A binder for this site on a class I SAM-dependent methyltransferase from Enterobacterales had to cope with a chemically mixed surface. Arginines and a tyrosine projected from a helix, valines and polar side chains lay along neighboring strands, and loops offered backbone groups for hydrogen bonding. Covering such a surface means burying its greasy parts without stranding polar atoms that were previously paired with water.

Target sequence: MDNAAFKAVINLYERHAQAFAALRPVSLTERPWLDRFIRYLPAGGHVLDIGCGTGSPVAEYLLGQGFRVTGIDSSPSMIALCRDKFPQASWKVADMRQLDLGKTFDGILAWDSFFHLCQSDQRDMFALFSAHARPGTVLMFNTGPEAGEAFGQFQGETLAHASLSPEEYASLMQDYDFQIVRHSAEDKACNGRTLWLAVKSVPGQPD

The starting design was a helical minibinder of 76 residues that met the target mainly through its second and third helices.

Starting sequence: MSLEEEVKKALEKVEEKVKKLKKSNDREVIRAFIKFLATEFQDVIDKLKKAGDKKAEIFKKIQQAMYDFIEEKIDQ

All structures and binding outcomes here were computed, and none was checked by experiment. A script chose each mutation and applied it to the incumbent, the best design up to that point.

## Mutant 1: R27F

R27F, early in the binder's second helix, weakened predicted binding. The arginine had hydrogen-bonded to the backbone of target I38 and L41 and rested against A43. Phenylalanine lay against target I38, R39, A43 and F67, but its ring cannot donate hydrogen bonds. The added nonpolar contact apparently did not repay that loss.

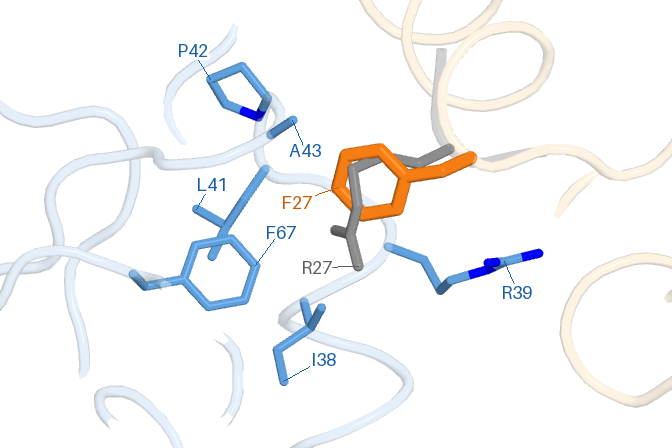
Binder mutation R27F near target I38, R39, L41, P42, A43 and F67, with the old side chain gray, the new one orange and target residues blue. These views use one predicted model apiece and draw its polar contacts as dashes; only those that persist from model to model count as bonds in the text.

## Mutant 2: R27E

With R27E, the modelled interaction got weaker. The mutant could not be placed reliably on the target, so its contacts are unknown. Glutamate is a plausible misfit here, since it puts a negative hydrogen-bond acceptor where arginine had been donating to backbone carbonyls.

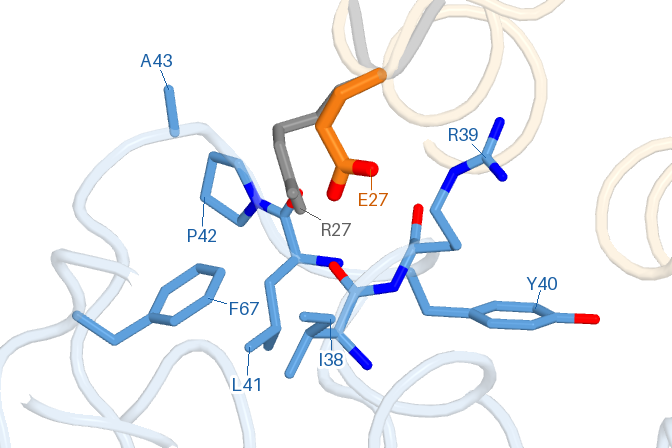
R27E laid onto the earlier design's pose, near target I38, R39, Y40, L41, P42, A43 and F67.

## Mutant 3: R27M

R27M was predicted to impair binding severely. No dependable binding arrangement emerged. Methionine keeps much of arginine's length and flexibility but lacks its charged, hydrogen-bonding tip, which suggests that reach alone was not enough.

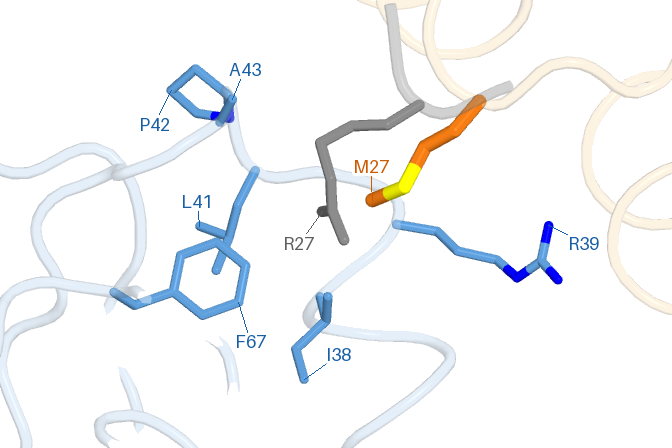
R27M with target I38, R39, L41, P42, A43 and F67.

## Mutant 4: Y67P

Predicted binding was much weaker with Y67P, in the binder's third helix. The tyrosine had lain across target strand residues Q179, V181 and V199, and the mutant's position on the target was uncertain. Proline removes that broad ring and also interrupts a helix's backbone hydrogen bonding, so either effect could have been responsible.

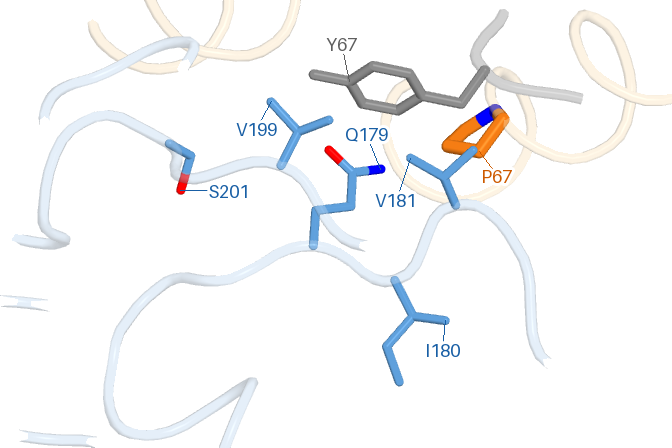
Y67P with target Q179, I180, V181, V199 and S201.

## Mutant 5: A38R

A38R, midway along the binder's second helix, was expected to hurt badly. The alanine had sat in light contact with target P135, G136 and the stretch from V199 to V202. A long, charged arginine probably had no room in such close quarters, although the mutant gave no trustworthy pose in which to check this.

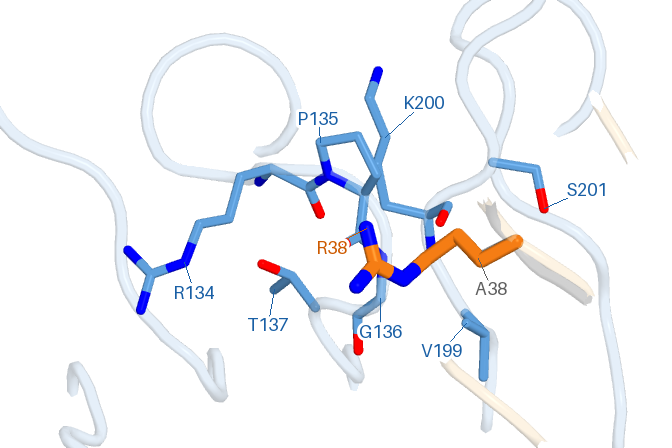
A38R laid onto the earlier design's pose, near target R134, P135, G136, T137, V199, K200 and S201.

## Mutant 6: D26S

D26S, in the loop leading into the binder's second helix, made predicted binding much stronger and became the incumbent. Aspartate and serine alike only grazed target R39, but their neighbors shifted. Binder I30 gained contact with target Y40, and binder R27 settled against target R39 and L41 while giving up its hydrogen bond to L41 and its contact with A43. Farther away, binder Q42 left target S201.

Serine may have changed how the start of the helix sat, but the contacts do not account for so large a gain.

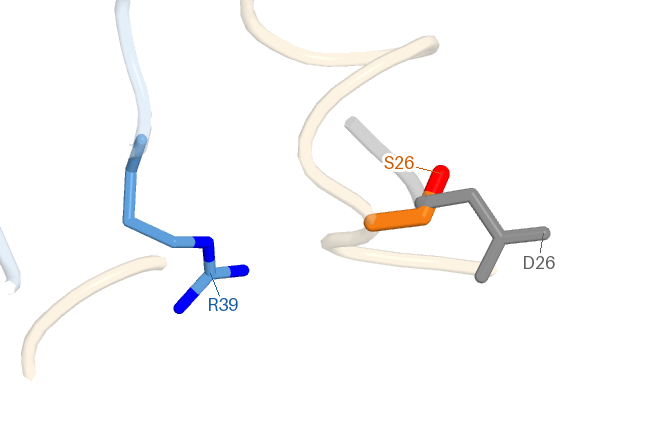
D26S beside target R39.

## Mutant 7: I30Q

The modelled interaction became far weaker with I30Q, in the binder's second helix. Isoleucine had nestled against target R39 and Y40, whereas glutamine made a hydrogen bond to R39. Next door, binder R31 exchanged its hydrogen bonds to the backbone of target Y40 and G136 for one to L41. The new polar contact seems to have been a poor substitute for a snug nonpolar fit.

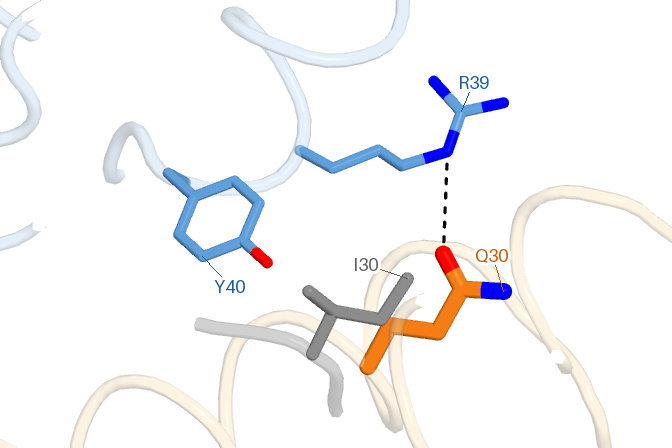
I30Q with target R39 and Y40.

## Mutant 8: I30F

I30F was also predicted to impair binding heavily. Despite its size, phenylalanine lost isoleucine's contact with target Y40 and only brushed R39. Other contacts rearranged too, with binder R31 leaving target L41 and binder A38 leaving V199. Together with I30Q, this suggests that the position needed isoleucine's compact, branched shape as well as its nonpolar character.

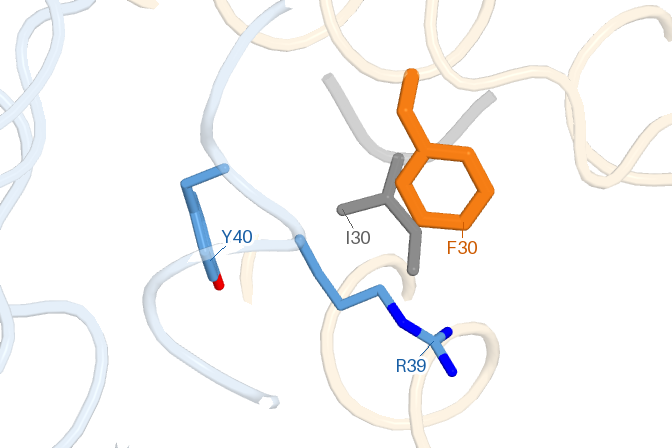
I30F with target R39 and Y40.

## Mutant 9: K49Q

K49Q, toward the far end of the binder's second helix, left predicted binding much weaker. Lysine had formed a salt bridge with target D207 and both touched Q205 and hydrogen-bonded to its backbone. The shorter, neutral glutamine made no lasting contact. Binder D46 also lost its backbone bond to target Q205, and binder I30 and A38 lost contacts, so the cost may have come from a wider loosening in this incumbent.

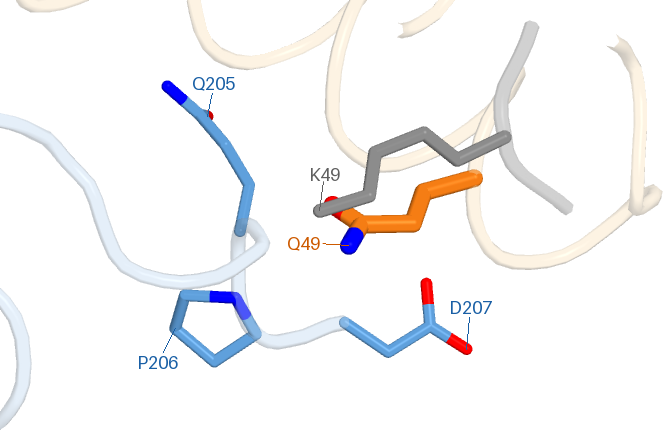
K49Q with target Q205, P206 and D207.

## Mutant 10: D46N

D46N, in the binder's second helix, was expected to help, and it joined D26S in the incumbent. Aspartate had touched target G204 and Q205 and hydrogen-bonded to the backbone of Q205. Asparagine kept these contacts and added a hydrogen bond to the backbone of P203, while binder R27 lost contact with target L41. An amide can donate as well as accept, which probably suited this stretch of exposed backbone.

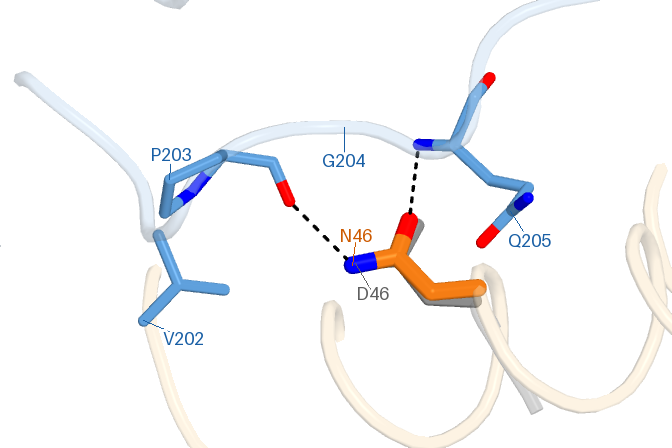
D46N with target V202, P203, G204 and Q205.

## Mutant 11: E71A

The modelled interaction got stronger with E71A, in the binder's third helix, and the mutation was carried forward. Glutamate had formed salt bridges with target R36 and R182, hydrogen-bonded to Y40 and touched V181. Alanine simply sat against R182 and hydrogen-bonded to it through the binder's backbone. Elsewhere, binder R27 regained target L41 and A43 but left R39, binder Q42 returned to S201, and binder I30 drew away from R39 and Y40.

Perhaps the small side chain let the helix sit more comfortably. Salt bridges do not always repay the cost of stripping water from a charge, and binder D75 still paired with both target arginines.

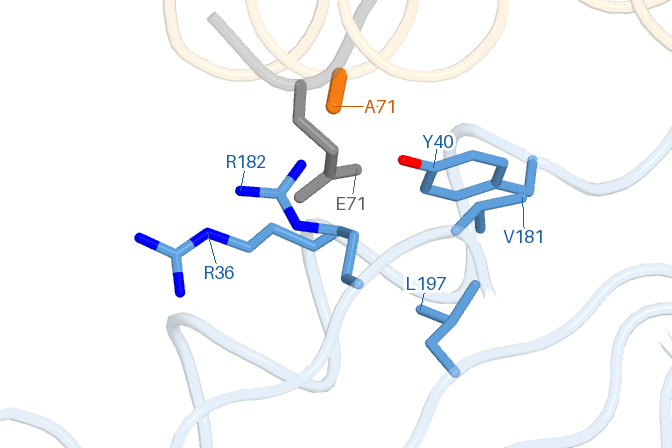
E71A with target R36, Y40, V181, R182 and L197.

## Mutant 12: I34W

I34W, in the binder's second helix, sharply weakened predicted binding. Isoleucine had fitted against target Y40 and V199, and tryptophan touched both while extending to G136. Binder R31, in turn, lost its contact and backbone hydrogen bond with target G136. The bulky ring probably displaced it, and new hydrogen bonds from binder Q42 and N46 did not compensate.

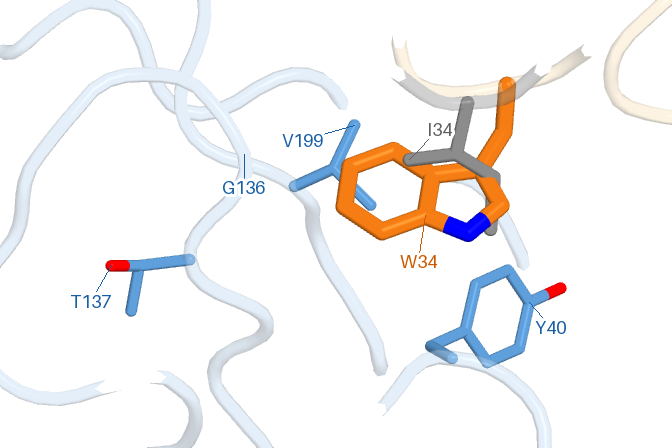
I34W with target Y40, G136, T137 and V199.

## Mutant 13: K49D

K49D left predicted binding about the same, and the incumbent stayed. The binder's salt bridge to target D207 disappeared, and aspartate found no steady partner.

That bridge alone therefore cannot readily explain the cost of K49Q. By now the incumbent carried D46N and E71A, and its lysine no longer held target Q205, so there may have been less to lose.

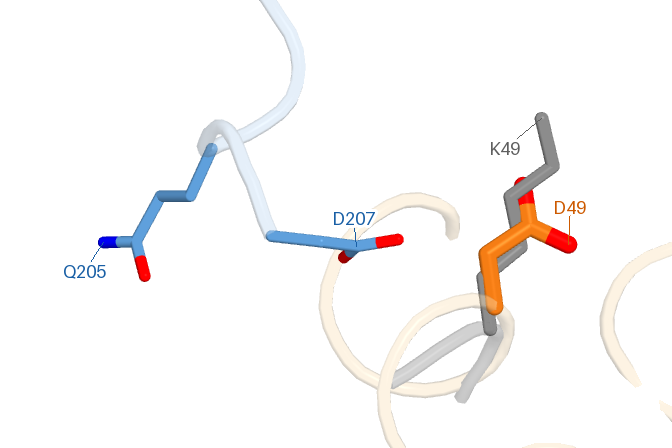
K49D with target Q205 and D207.

## Mutant 14: R27L

Predicted binding fell steeply with R27L. Leucine leaned on target R39, replacing arginine's contacts with P42 and A43 and its hydrogen bonds to the backbone of I38 and L41. Gains elsewhere did not rescue it. Aromatic, acidic, flexible and branched replacements had now all fared worse, and none of those side chains could donate a hydrogen bond.

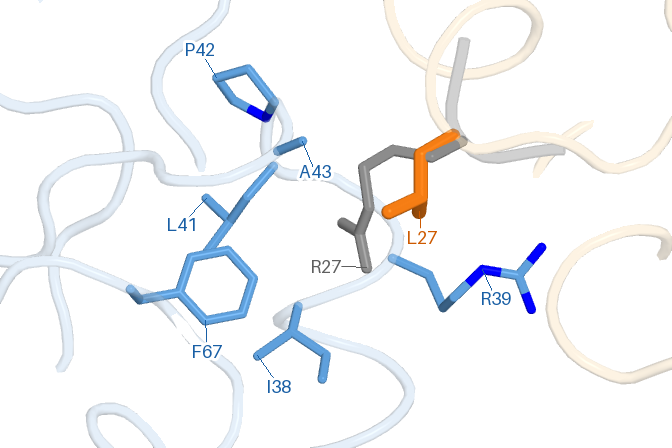
R27L with target I38, R39, L41, P42, A43 and F67.

## Mutant 15: Q63I

Q63I, in the binder's third helix, was expected to hurt. Glutamine had only skimmed target Q179 and S201, and isoleucine made no consistent contact. Binder A38 gained contact with target S201, but binder I34 lost V199 and the backbone of binder A71 lost its bond to R182. This hints at a shift in how the helices sat, although the local contacts do not reveal why.

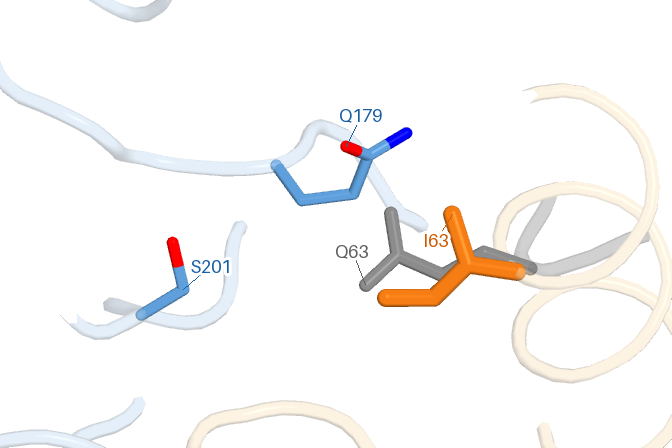
Q63I with target Q179 and S201.

## Mutant 16: T39N

With T39N, in the binder's second helix, the modelled interaction was essentially unchanged, and the mutation was not kept. Threonine had rested on target V202, while asparagine only brushed V202 and P135. Binder I34 also lost target V199, and binder I74 lost R36. Close contact at position 39 seemed dispensable.

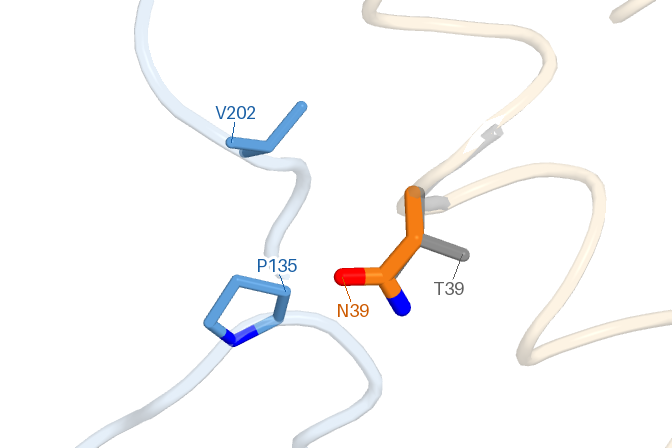
T39N with target P135 and V202.

## Mutant 17: N46Y

N46Y was predicted neither to improve nor to impair binding appreciably, so asparagine stayed. In the incumbent it touched target G204 and hydrogen-bonded to the backbone of P203. Tyrosine spread along target V202, P203 and G204, hydrogen-bonding to D177 and the backbone of V202. The position evidently had room for another neutral hydrogen-bonding residue, but the larger footprint brought no clear benefit.

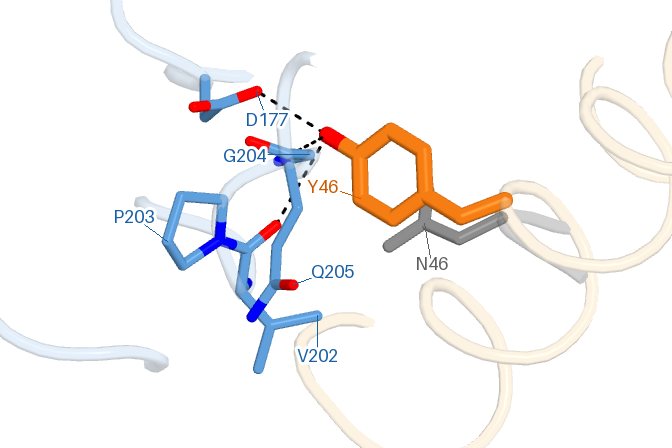
N46Y with target D177, V202, P203, G204 and Q205.

## Mutant 18: K50E

K50E made little difference to predicted binding and was not retained. Both side chains made only glancing contact with target Q205, consistent with a position on the binder's rim where charge mattered little.

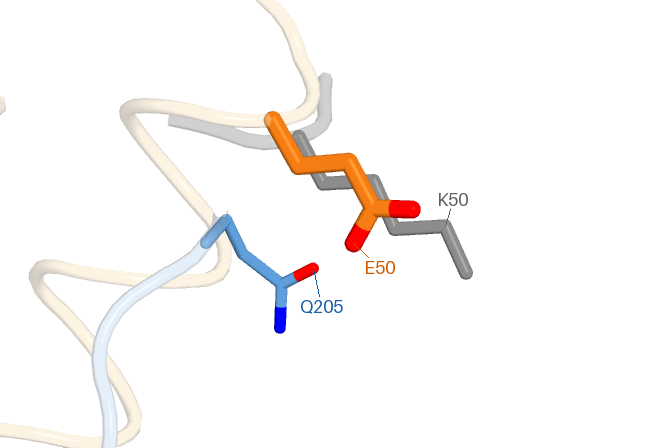
K50E beside target Q205.

## What the target wants from a binder

The best design was mutant 11, which combined D26S, D46N and E71A. Its modelled interface was confident, and its predicted binding was much stronger than that of the starting design.

Final sequence: MSLEEEVKKALEKVEEKVKKLKKSNSREVIRAFIKFLATEFQDVINKLKKAGDKKAEIFKKIQQAMYDFIAEKIDQ

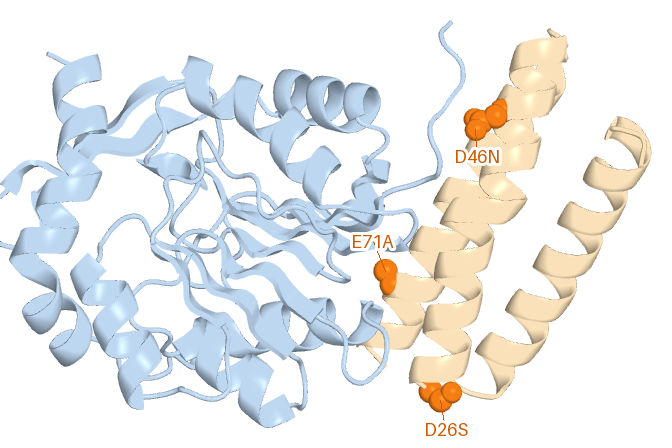
The whole final complex, with the target pale blue, the binder pale orange and side chains that differ from the start as orange spheres.

The predictions favored a binder that hydrogen-bonded to the target's exposed backbone. Arginine was preferred at binder position 27, where it reached target I38 and L41. Binder R31 did similar work at target Y40 and G136, and mutants that disrupted those bonds fared badly. At position 46, neutral asparagine was favored over aspartate along the target loop around P203, with tyrosine about as good as asparagine.

The nonpolar contacts seemed to depend on fit. The predictions favored isoleucine at binder positions 30 and 34, near target Y40, and tyrosine over proline at 67, across target Q179, V181 and V199. They also preferred alanine at 38 and 71, serine at 26 and glutamine at 63. Binder Q64, I74 and D75 contributed further contacts but were never varied. Positions 39 and 50 tolerated the changes tried, while the value of K49 appeared to depend on the surrounding design.

The predictions argued against replacing R27 with a side chain unable to donate hydrogen bonds, putting a polar residue at 30, adding bulk at 30, 34 or 38, or introducing proline at 67. They also gave no reason to pair a charge wherever possible, since alanine at 71 was favored over a glutamate that formed salt bridges with the target.